Nanobody design against a bacterial DUF1844 domain-containing protein

An arginine on one loop of this bacterial DUF1844 domain-containing protein reaches into the starting nanobody, where it meets acidic side chains and a framework leucine. Structures and outcomes here are computed, not measured: each effect rests on how a predicted interface is rated.

Target sequence: MQVDFGEVSFDMLVQSLAASALVHLGDRSDRVTGAKVPPNPVAAVQMIELLALLEEKTQGNLDDREMQLLTKTVRVLRTRLLEVKKNSASGSTSVT

Starting nanobody: QVQLQESGGGSVQAGGSLRLSCVASGSDSDLFEMDWYRQAPGKQRELVAGITGYGFKVYGDFVKGRFTISRDNAKNTVYLQMDSLKPEDTAVYYCAAATLDPDRGYGEYWGHGTQVTVSS

Folding the sequences together gives this model.
Amino acid sequence: MQVDFGEVSFDMLVQSLAASALVHLGDRSDRVTGAKVPPNPVAAVQMIELLALLEEKTQGNLDDREMQLLTKTVRVLRTRLLEVKKNSASGSTSVT
Amino acid sequence: QVQLQESGGGSVQAGGSLRLSCVASGSDSDLFEMDWYRQAPGKQRELVAGITGYGFKVYGDFVKGRFTISRDNAKNTVYLQMDSLKPEDTAVYYCAAATLDPDRGYGEYWGHGTQVTVSS
Repeated sequence: MQVDFGEVSFDMLVQSLAASALVHLGDRSDRVTGAKVPPNPVAAVQMIELLALLEEKTQGNLDDREMQLLTKTVRVLRTRLLEVKKNSASGSTSVT
Repeated sequence: QVQLQESGGGSVQAGGSLRLSCVASGSDSDLFEMDWYRQAPGKQRELVAGITGYGFKVYGDFVKGRFTISRDNAKNTVYLQMDSLKPEDTAVYYCAAATLDPDRGYGEYWGHGTQVTVSS
């Protein structure tokens, strides 16, 4: 996998953490192998809490677009995390 | 609800160039990322290149600097410039997109593919 970082940006940082969280939530496949891995809620929590820390530490220092991106991202991932935890705890009766 | 439409495939001789395009429609939010994959007969599908809405790019190892991905966020369009093409690049090339939407969550979508054929 060759990576081209171009210019480093705040959006890139948010995107990286979100992508990692989504892999650990079981939603996103590994882009190199194309495989989904089983959910790992502990690793997903770590990625989401890093995003939440960014949200806290950057208060008042983001433009409106950056703030909306970060807030949206944290919210969506937290909702998904709760769903994954509920499915794991309940033994899931869902059929996909 | 995202639809992907590829274009720009075709036949070229080795050493030639092609440019693929993929337009995403049906999304009311920015796309999380757009990617190109390829699959040759009898082989597994493999990542060619991917790009986020913010310009972060990845390439498969076989690309070796020959291909360039780019994106026009205003048009939700991704491009793949393919230079120095080799017969080994012959495959169906698929566009893929991912969305992260507060109402629908994470989604992945696929186009129907465009054929690229490189002759000796």

Numbering is sequential along each chain, with no antibody scheme. The arginine is target R31, which pairs with binder E33 and D35 in CDR1. The binder's CDR2 lies along the target's N-terminal strand, its F32 rests on the helix bearing Q15, A18, A19 and L22, and its CDR3 reaches target D27, R28, K72 and V76. Each design makes swaps in the best binder so far, called the incumbent, and is compared with it.

The predicted verdict on I51L, in CDR2, is essentially unchanged binding. The isoleucine only grazes target R31, and the leucine makes no lasting contact, so little seems to be at stake. The swap is not kept.

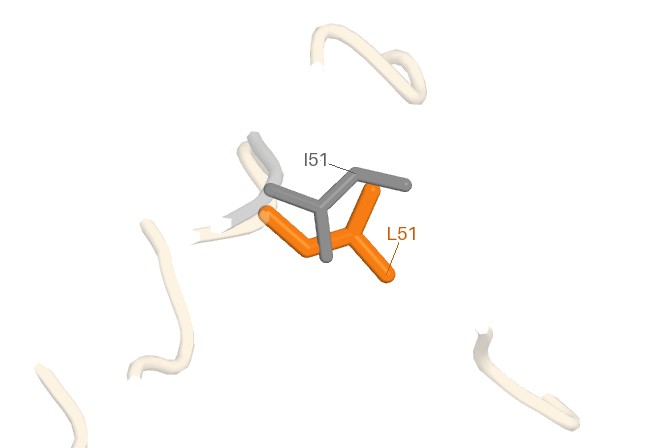
I51L, with no target residue near enough to draw; close-ups show the old side chain in gray, the new one in orange and target residues in blue. These views use one predicted model apiece and draw its polar contacts as dashes; the text follows the consensus of the predictions, so the two can differ.

Carrying F56M in CDR2, the binder is predicted to bind better than the incumbent. The phenylalanine lies against target V3, F5 and M12, while the methionine only brushes F5 and M12. A flexible chain may suit this hydrophobic patch better than a rigid ring, though the contacts do not explain the gain. This design becomes the incumbent.

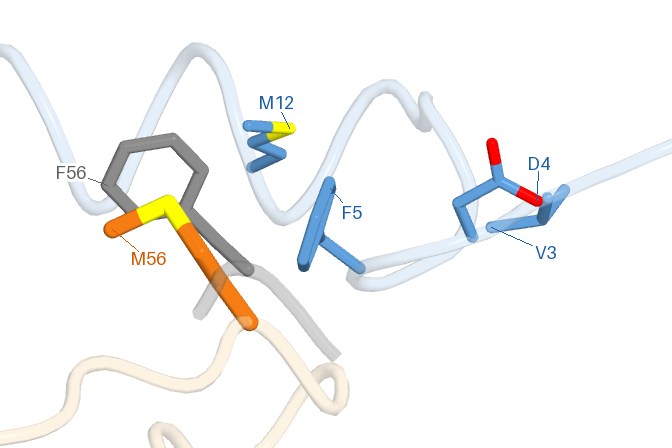
F56M beside target V3, D4, F5 and M12.

Once F32V and E33Q are made in CDR1, the modelled interaction is severely undermined, and no reliable pose emerges. In the incumbent, F32 covers target Q15, A18, A19 and L22, and E33 forms salt bridges with target R28 and R31. Valine has less reach and glutamine has no charge, so either could be responsible. Both are dropped.

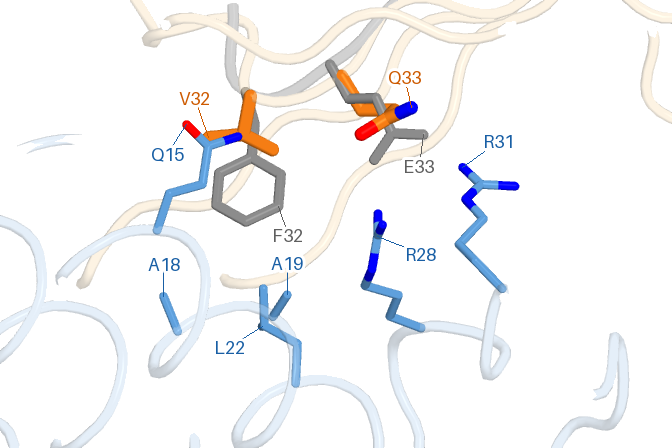
F32V and E33Q, overlaid on the incumbent's pose, with target Q15, A18, A19, L22, R28 and R31.

For K57Y in CDR2, the verdict is reduced predicted binding. The lysine has no steady contact in this incumbent, whereas the tyrosine rests on target D4 and pairs with its backbone. Binder Y54 and G55 also gain contacts, but F32 loses its backbone hydrogen bond to target Q15. The binder may be shifting at the expense of its hold on the helix. K57 stays.

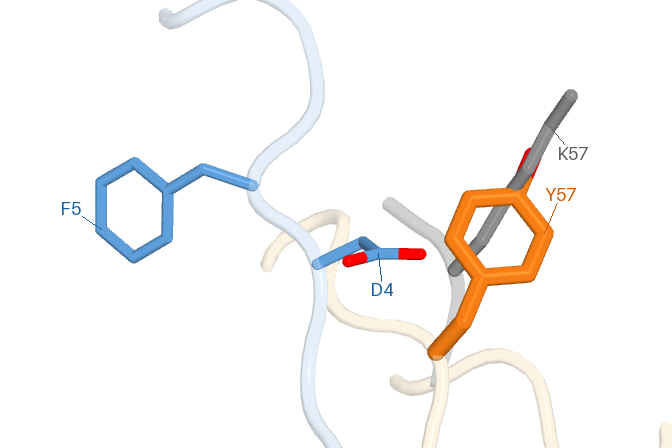
K57Y beside target D4 and F5.

With A98D and Y106F in CDR3, the binder is expected to bind far worse than the incumbent, and it cannot be placed with confidence. A98 has no steady target contact, so an aspartate there might disturb the loop itself. Y106 lies on target L22, D27 and R28, and phenylalanine removes its hydroxyl beside that charged pair. The effects cannot be separated, and neither swap is kept.

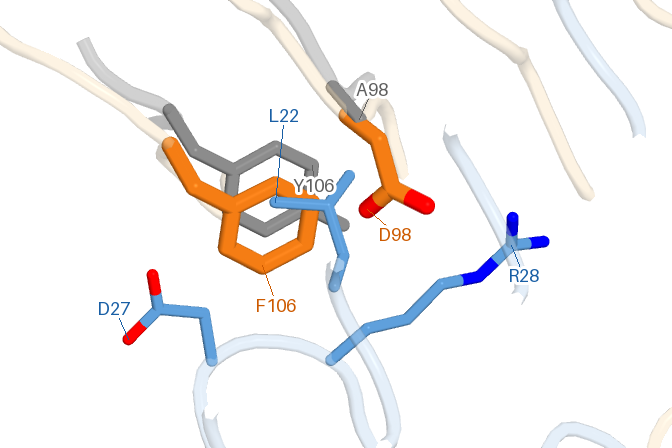
Y106F and A98D with target L22, D27 and R28.

Once G53N in CDR2 is combined with A98D, G107P and E108D in CDR3, the predicted interaction is greatly weakened, again without a dependable pose. The original residues contribute little directly: G53 skims target Q15, E108 skims target D27 and R28, and the others make no steady contact. Replacing glycines, especially with proline, may distort the loops. A98D is also a suspect, but is never tested alone. The incumbent stands.

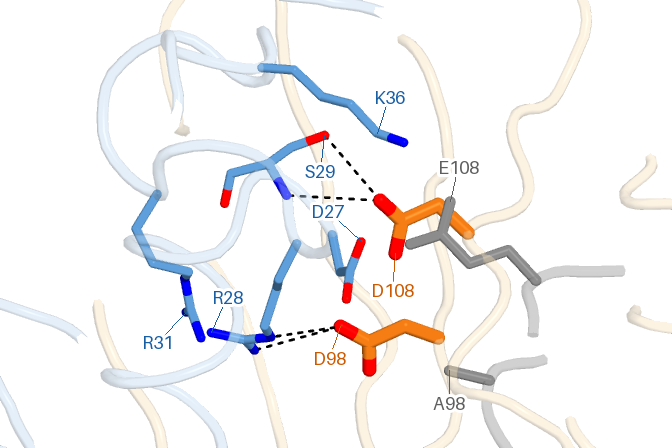
E108D and A98D with target D27, R28, S29, R31 and K36.

The computed verdict on Y54V in CDR2 with Y106T in CDR3 is about the same binding. Y54 lies against target D11, M12 and Q15, of which valine retains only D11. Threonine at 106 gives up target R28 but still touches L22 and D27, and hydrogen-bonds to D27. Binder L47, L100 and E108 pick up contacts that may offset the losses. Both rings can apparently be spared in this combination, but it is not adopted.

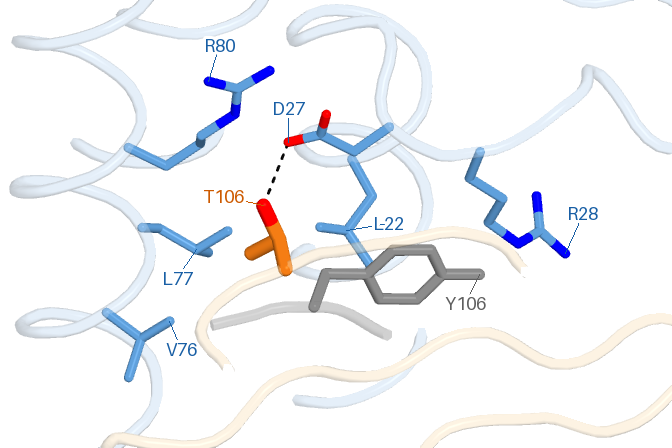
Y106T among target L22, D27, R28, V76, L77 and R80.

Carrying Y54R in CDR2 and L100F, G105I and Y106R in CDR3, the binder is predicted to bind far worse, with no trustworthy pose. The incumbent's L100 sits on target L22 and V76, and G105 just reaches V76, so larger residues could crowd that surface. The arginines replace tyrosines at the interface, and the one at 106 would bring positive charge near target R28. No single cause can be identified, and all are discarded.

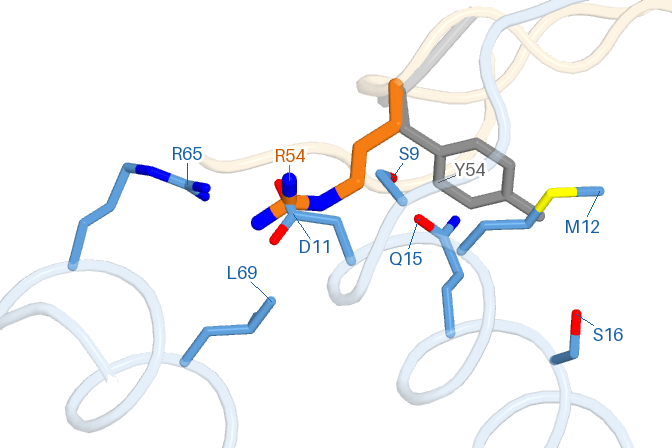
Y54R, overlaid on the incumbent's pose, with target S9, D11, M12, Q15, S16, R65 and L69.

Once V58D in CDR2 and P102D in CDR3 are made, the modelled interaction is strengthened. V58 has no steady contact in the incumbent, while D58 lies against target M1 and V3 and forms a salt bridge with R31. Position 102 trades the proline's packing on target K72 and V76 for a salt bridge with R75. Each aspartate finds an arginine, which plausibly explains the gain, though their shares are unknown. Both carry forward in the new incumbent.

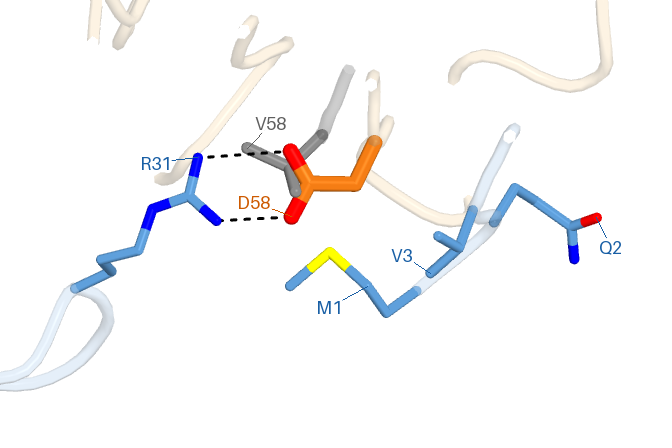
V58D beside target M1, Q2, V3 and R31.

The verdict on F32W, D58Y, Y106F and E108D, spread across the CDRs, is sharply reduced predicted binding. Tryptophan at 32 keeps the phenylalanine's contacts, so the visible losses are elsewhere and mostly polar. Y58 offers target R31 a hydrogen bond in place of a salt bridge, F106 cannot make the tyrosine's hydrogen bond to target R28, and the shorter D108 loses the glutamate's bonds to target S29. Any of these may contribute, and none of the swaps is kept.

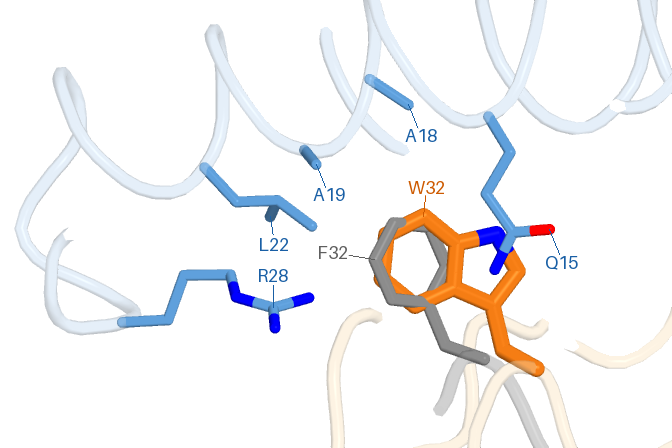
F32W with target Q15, A18, A19, L22 and R28.

With E33Y alone in CDR1, the binder is expected to bind far worse than the incumbent. The glutamate's salt bridges to target R28 and R31 give way to simple packing on R28, and binder L100 and Y106 each lose a contact as well. Together with the earlier design containing E33Q, this suggests that the arginines need a negative charge here. E33 stays.

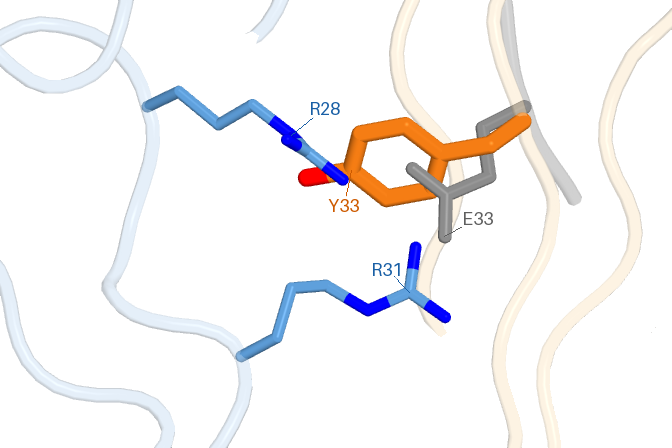
E33Y beside target R28 and R31.

Once L31F in CDR1, T52A in CDR2, and T99W and G107V in CDR3 are made, the predicted interaction is stronger. Of the old residues only T52 touches the target, at Q15, and none of the new ones holds a steady contact. Binder E33 gains packing on target R28, while L100, Y106 and E108 each lose a contact. These changes do not account for the result, which may come from altered loop shape. All four swaps enter the incumbent together.

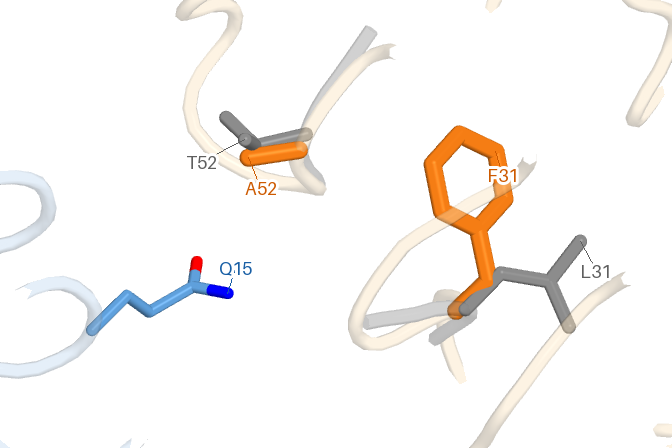
T52A and the binder's L31F, with target Q15.

For G53S with Y59F, both in CDR2, the computed verdict is little change in binding. Serine adds a hydrogen bond to target Q15, which the glycine hardly reaches. Phenylalanine keeps the tyrosine's backbone pairing with target Q2 and also leans against that residue. Backbone pairing needs no hydroxyl, which may be why the swap is tolerated. The added contacts bring no clear benefit, and the incumbent remains.

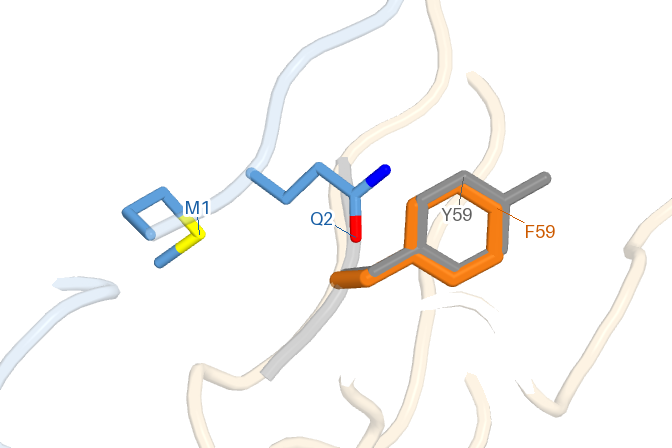
Y59F beside target M1 and Q2.

Carrying D35K in CDR1, the binder is predicted to bind worse. The aspartate forms a salt bridge with target R31, whereas the lysine scarcely touches it. Reversing the charge removes an attraction and probably adds repulsion, so D35 is retained.

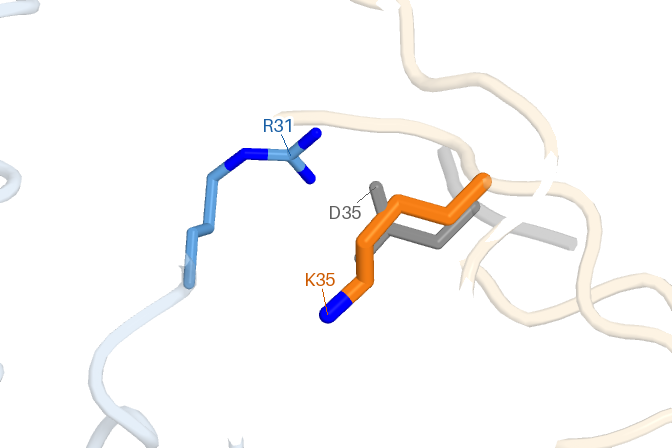
D35K beside target R31.

Once D102M is made in CDR3, the modelled interaction is preserved at about the incumbent's level. The salt bridge to target R75 is replaced by packing against K72 and R75, whose long side chains offer methionine some nonpolar surface. Charge therefore seems optional here, although the incumbent keeps D102.

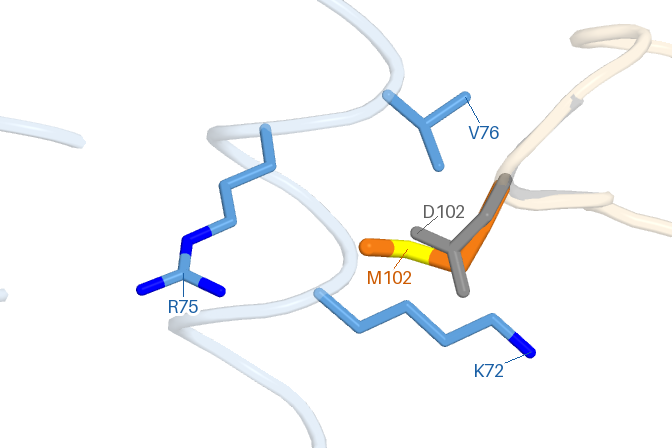
D102M with target K72, R75 and V76.

The predicted verdict on Y106D, in CDR3, is greatly reduced binding, with no credible pose. The tyrosine spans target L22, D27 and R28, and an aspartate would put negative charge near both the leucine and the acidic D27. Since the small, neutral threonine is tolerated in an earlier design, charge is a likelier cause than size. The swap is dropped.

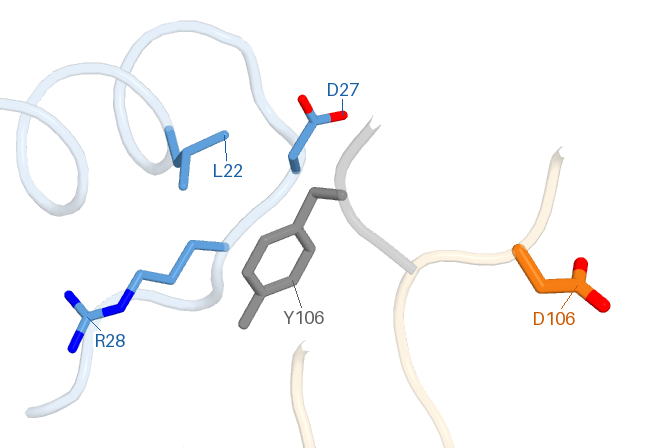
Y106D, overlaid on the incumbent's pose, with target L22, D27 and R28.

With Y54F in CDR2 and Y106R in CDR3, the binder is expected to bind far worse, and its placement is uncertain. Y54 now hydrogen-bonds to target S16, which a phenylalanine side chain cannot do, while arginine at 106 would approach target R28. The earlier tolerance of Y54V makes the arginine the stronger suspect, but it is not isolated. Neither is kept.

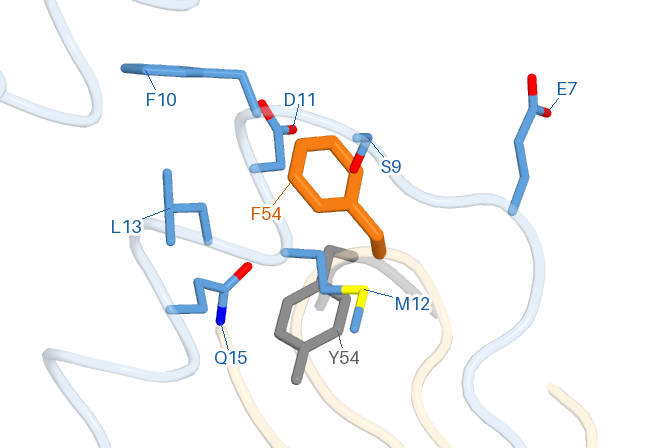
Y54F, overlaid on the incumbent's pose, with target E7, S9, F10, D11, M12, L13 and Q15.

Once Y54F in CDR2 is paired with L100F in CDR3, the predicted interaction is badly undermined. F54 still lies on target D11, M12 and Q15 but loses the hydrogen bonds to Q15 and S16. F100 keeps the leucine's contacts with target K72, T73 and V76 and extends to L22 and L77. That wider contact does not rescue the design, and either crowding or the lost bonds could be to blame. The incumbent stands.

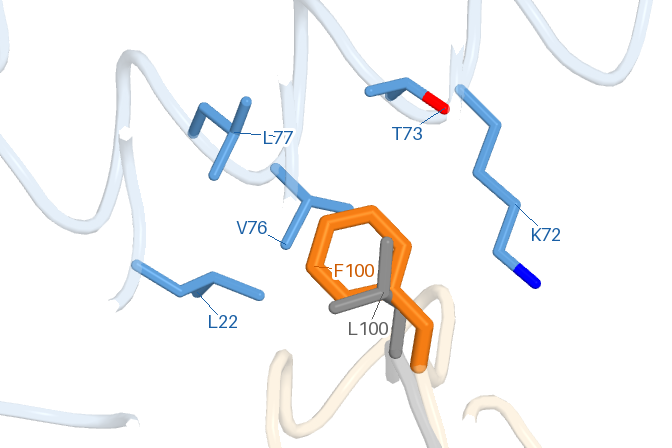
L100F among target L22, K72, T73, V76 and L77.

The verdict on F32P in CDR1 with G53D in CDR2 is much weaker computed binding. Proline gives up the phenylalanine's packing on the helix and its backbone hydrogen bond to target Q15, leaving only a faint touch there. The aspartate, replacing a glycine that just skims Q15, lands near the like charge of target D11. Both look unfavorable, and both are discarded.

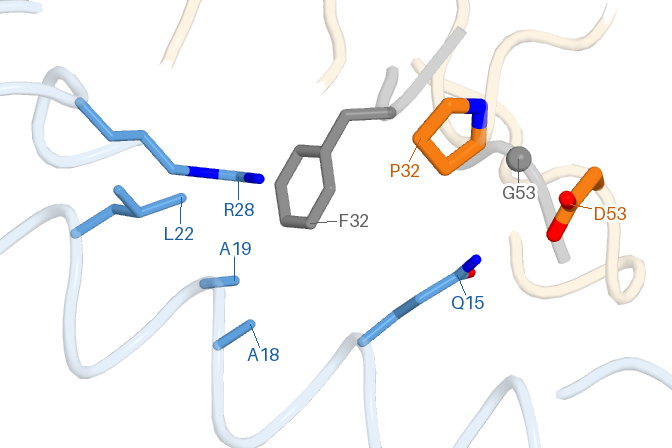
F32P and G53D with target Q15, A18, A19, L22 and R28.

The best design overall carries L31F, T52A, F56M, V58D, T99W, P102D and G107V. It is predicted to bind far better than the starting nanobody, with moderate confidence in the modelled interface.

Final sequence: QVQLQESGGGSVQAGGSLRLSCVASGSDSDFFEMDWYRQAPGKQRELVAGIAGYGMKDYGDFVKGRFTISRDNAKNTVYLQMDSLKPEDTAVYYCAAAWLDDDRGYVEYWGHGTQVTVSS

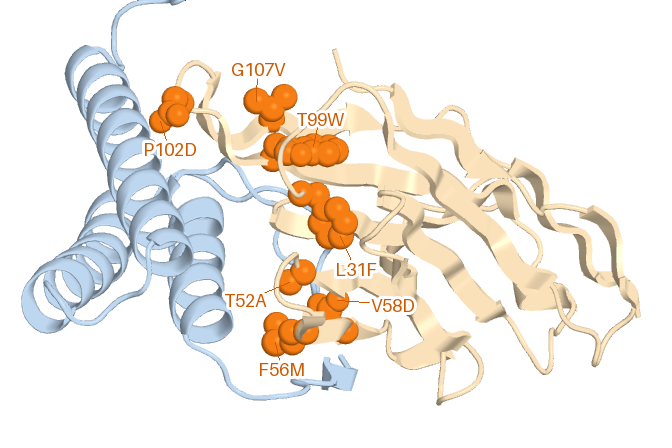
The final complex, with the target in pale blue, the binder in pale orange and side chains that differ from the start as orange spheres.

The predictions favor a binder that surrounds target R31 with acidic side chains. The evidence is most direct for E33, which also pairs with target R28, and for D35, while D58 helps as part of a combined change. Along the target's N-terminal strand, they favor methionine over phenylalanine at binder position 56, with K57 and Y59 pairing through the backbone. On the helices, the best design keeps F32 over target Q15 to L22, Y54 near D11 to S16, and L100 against T73 and V76, though these preferences rest on combined swaps. Position 106 appears to suit a neutral side chain with a hydroxyl, and position 102 accepts either aspartate or methionine beside target R75.

The predictions disfavor losing the acid at 33, reversing the charge at 35, tyrosine at 57 and charge at 106. Designs with a small residue at 32, aspartate at 53 or 98, or phenylalanine at 54 or 100 also fare poorly, always in company with other swaps. Extra contacts alone are a poor guide to predicted binding on this target, and loop residues that never steadily touch it may still matter.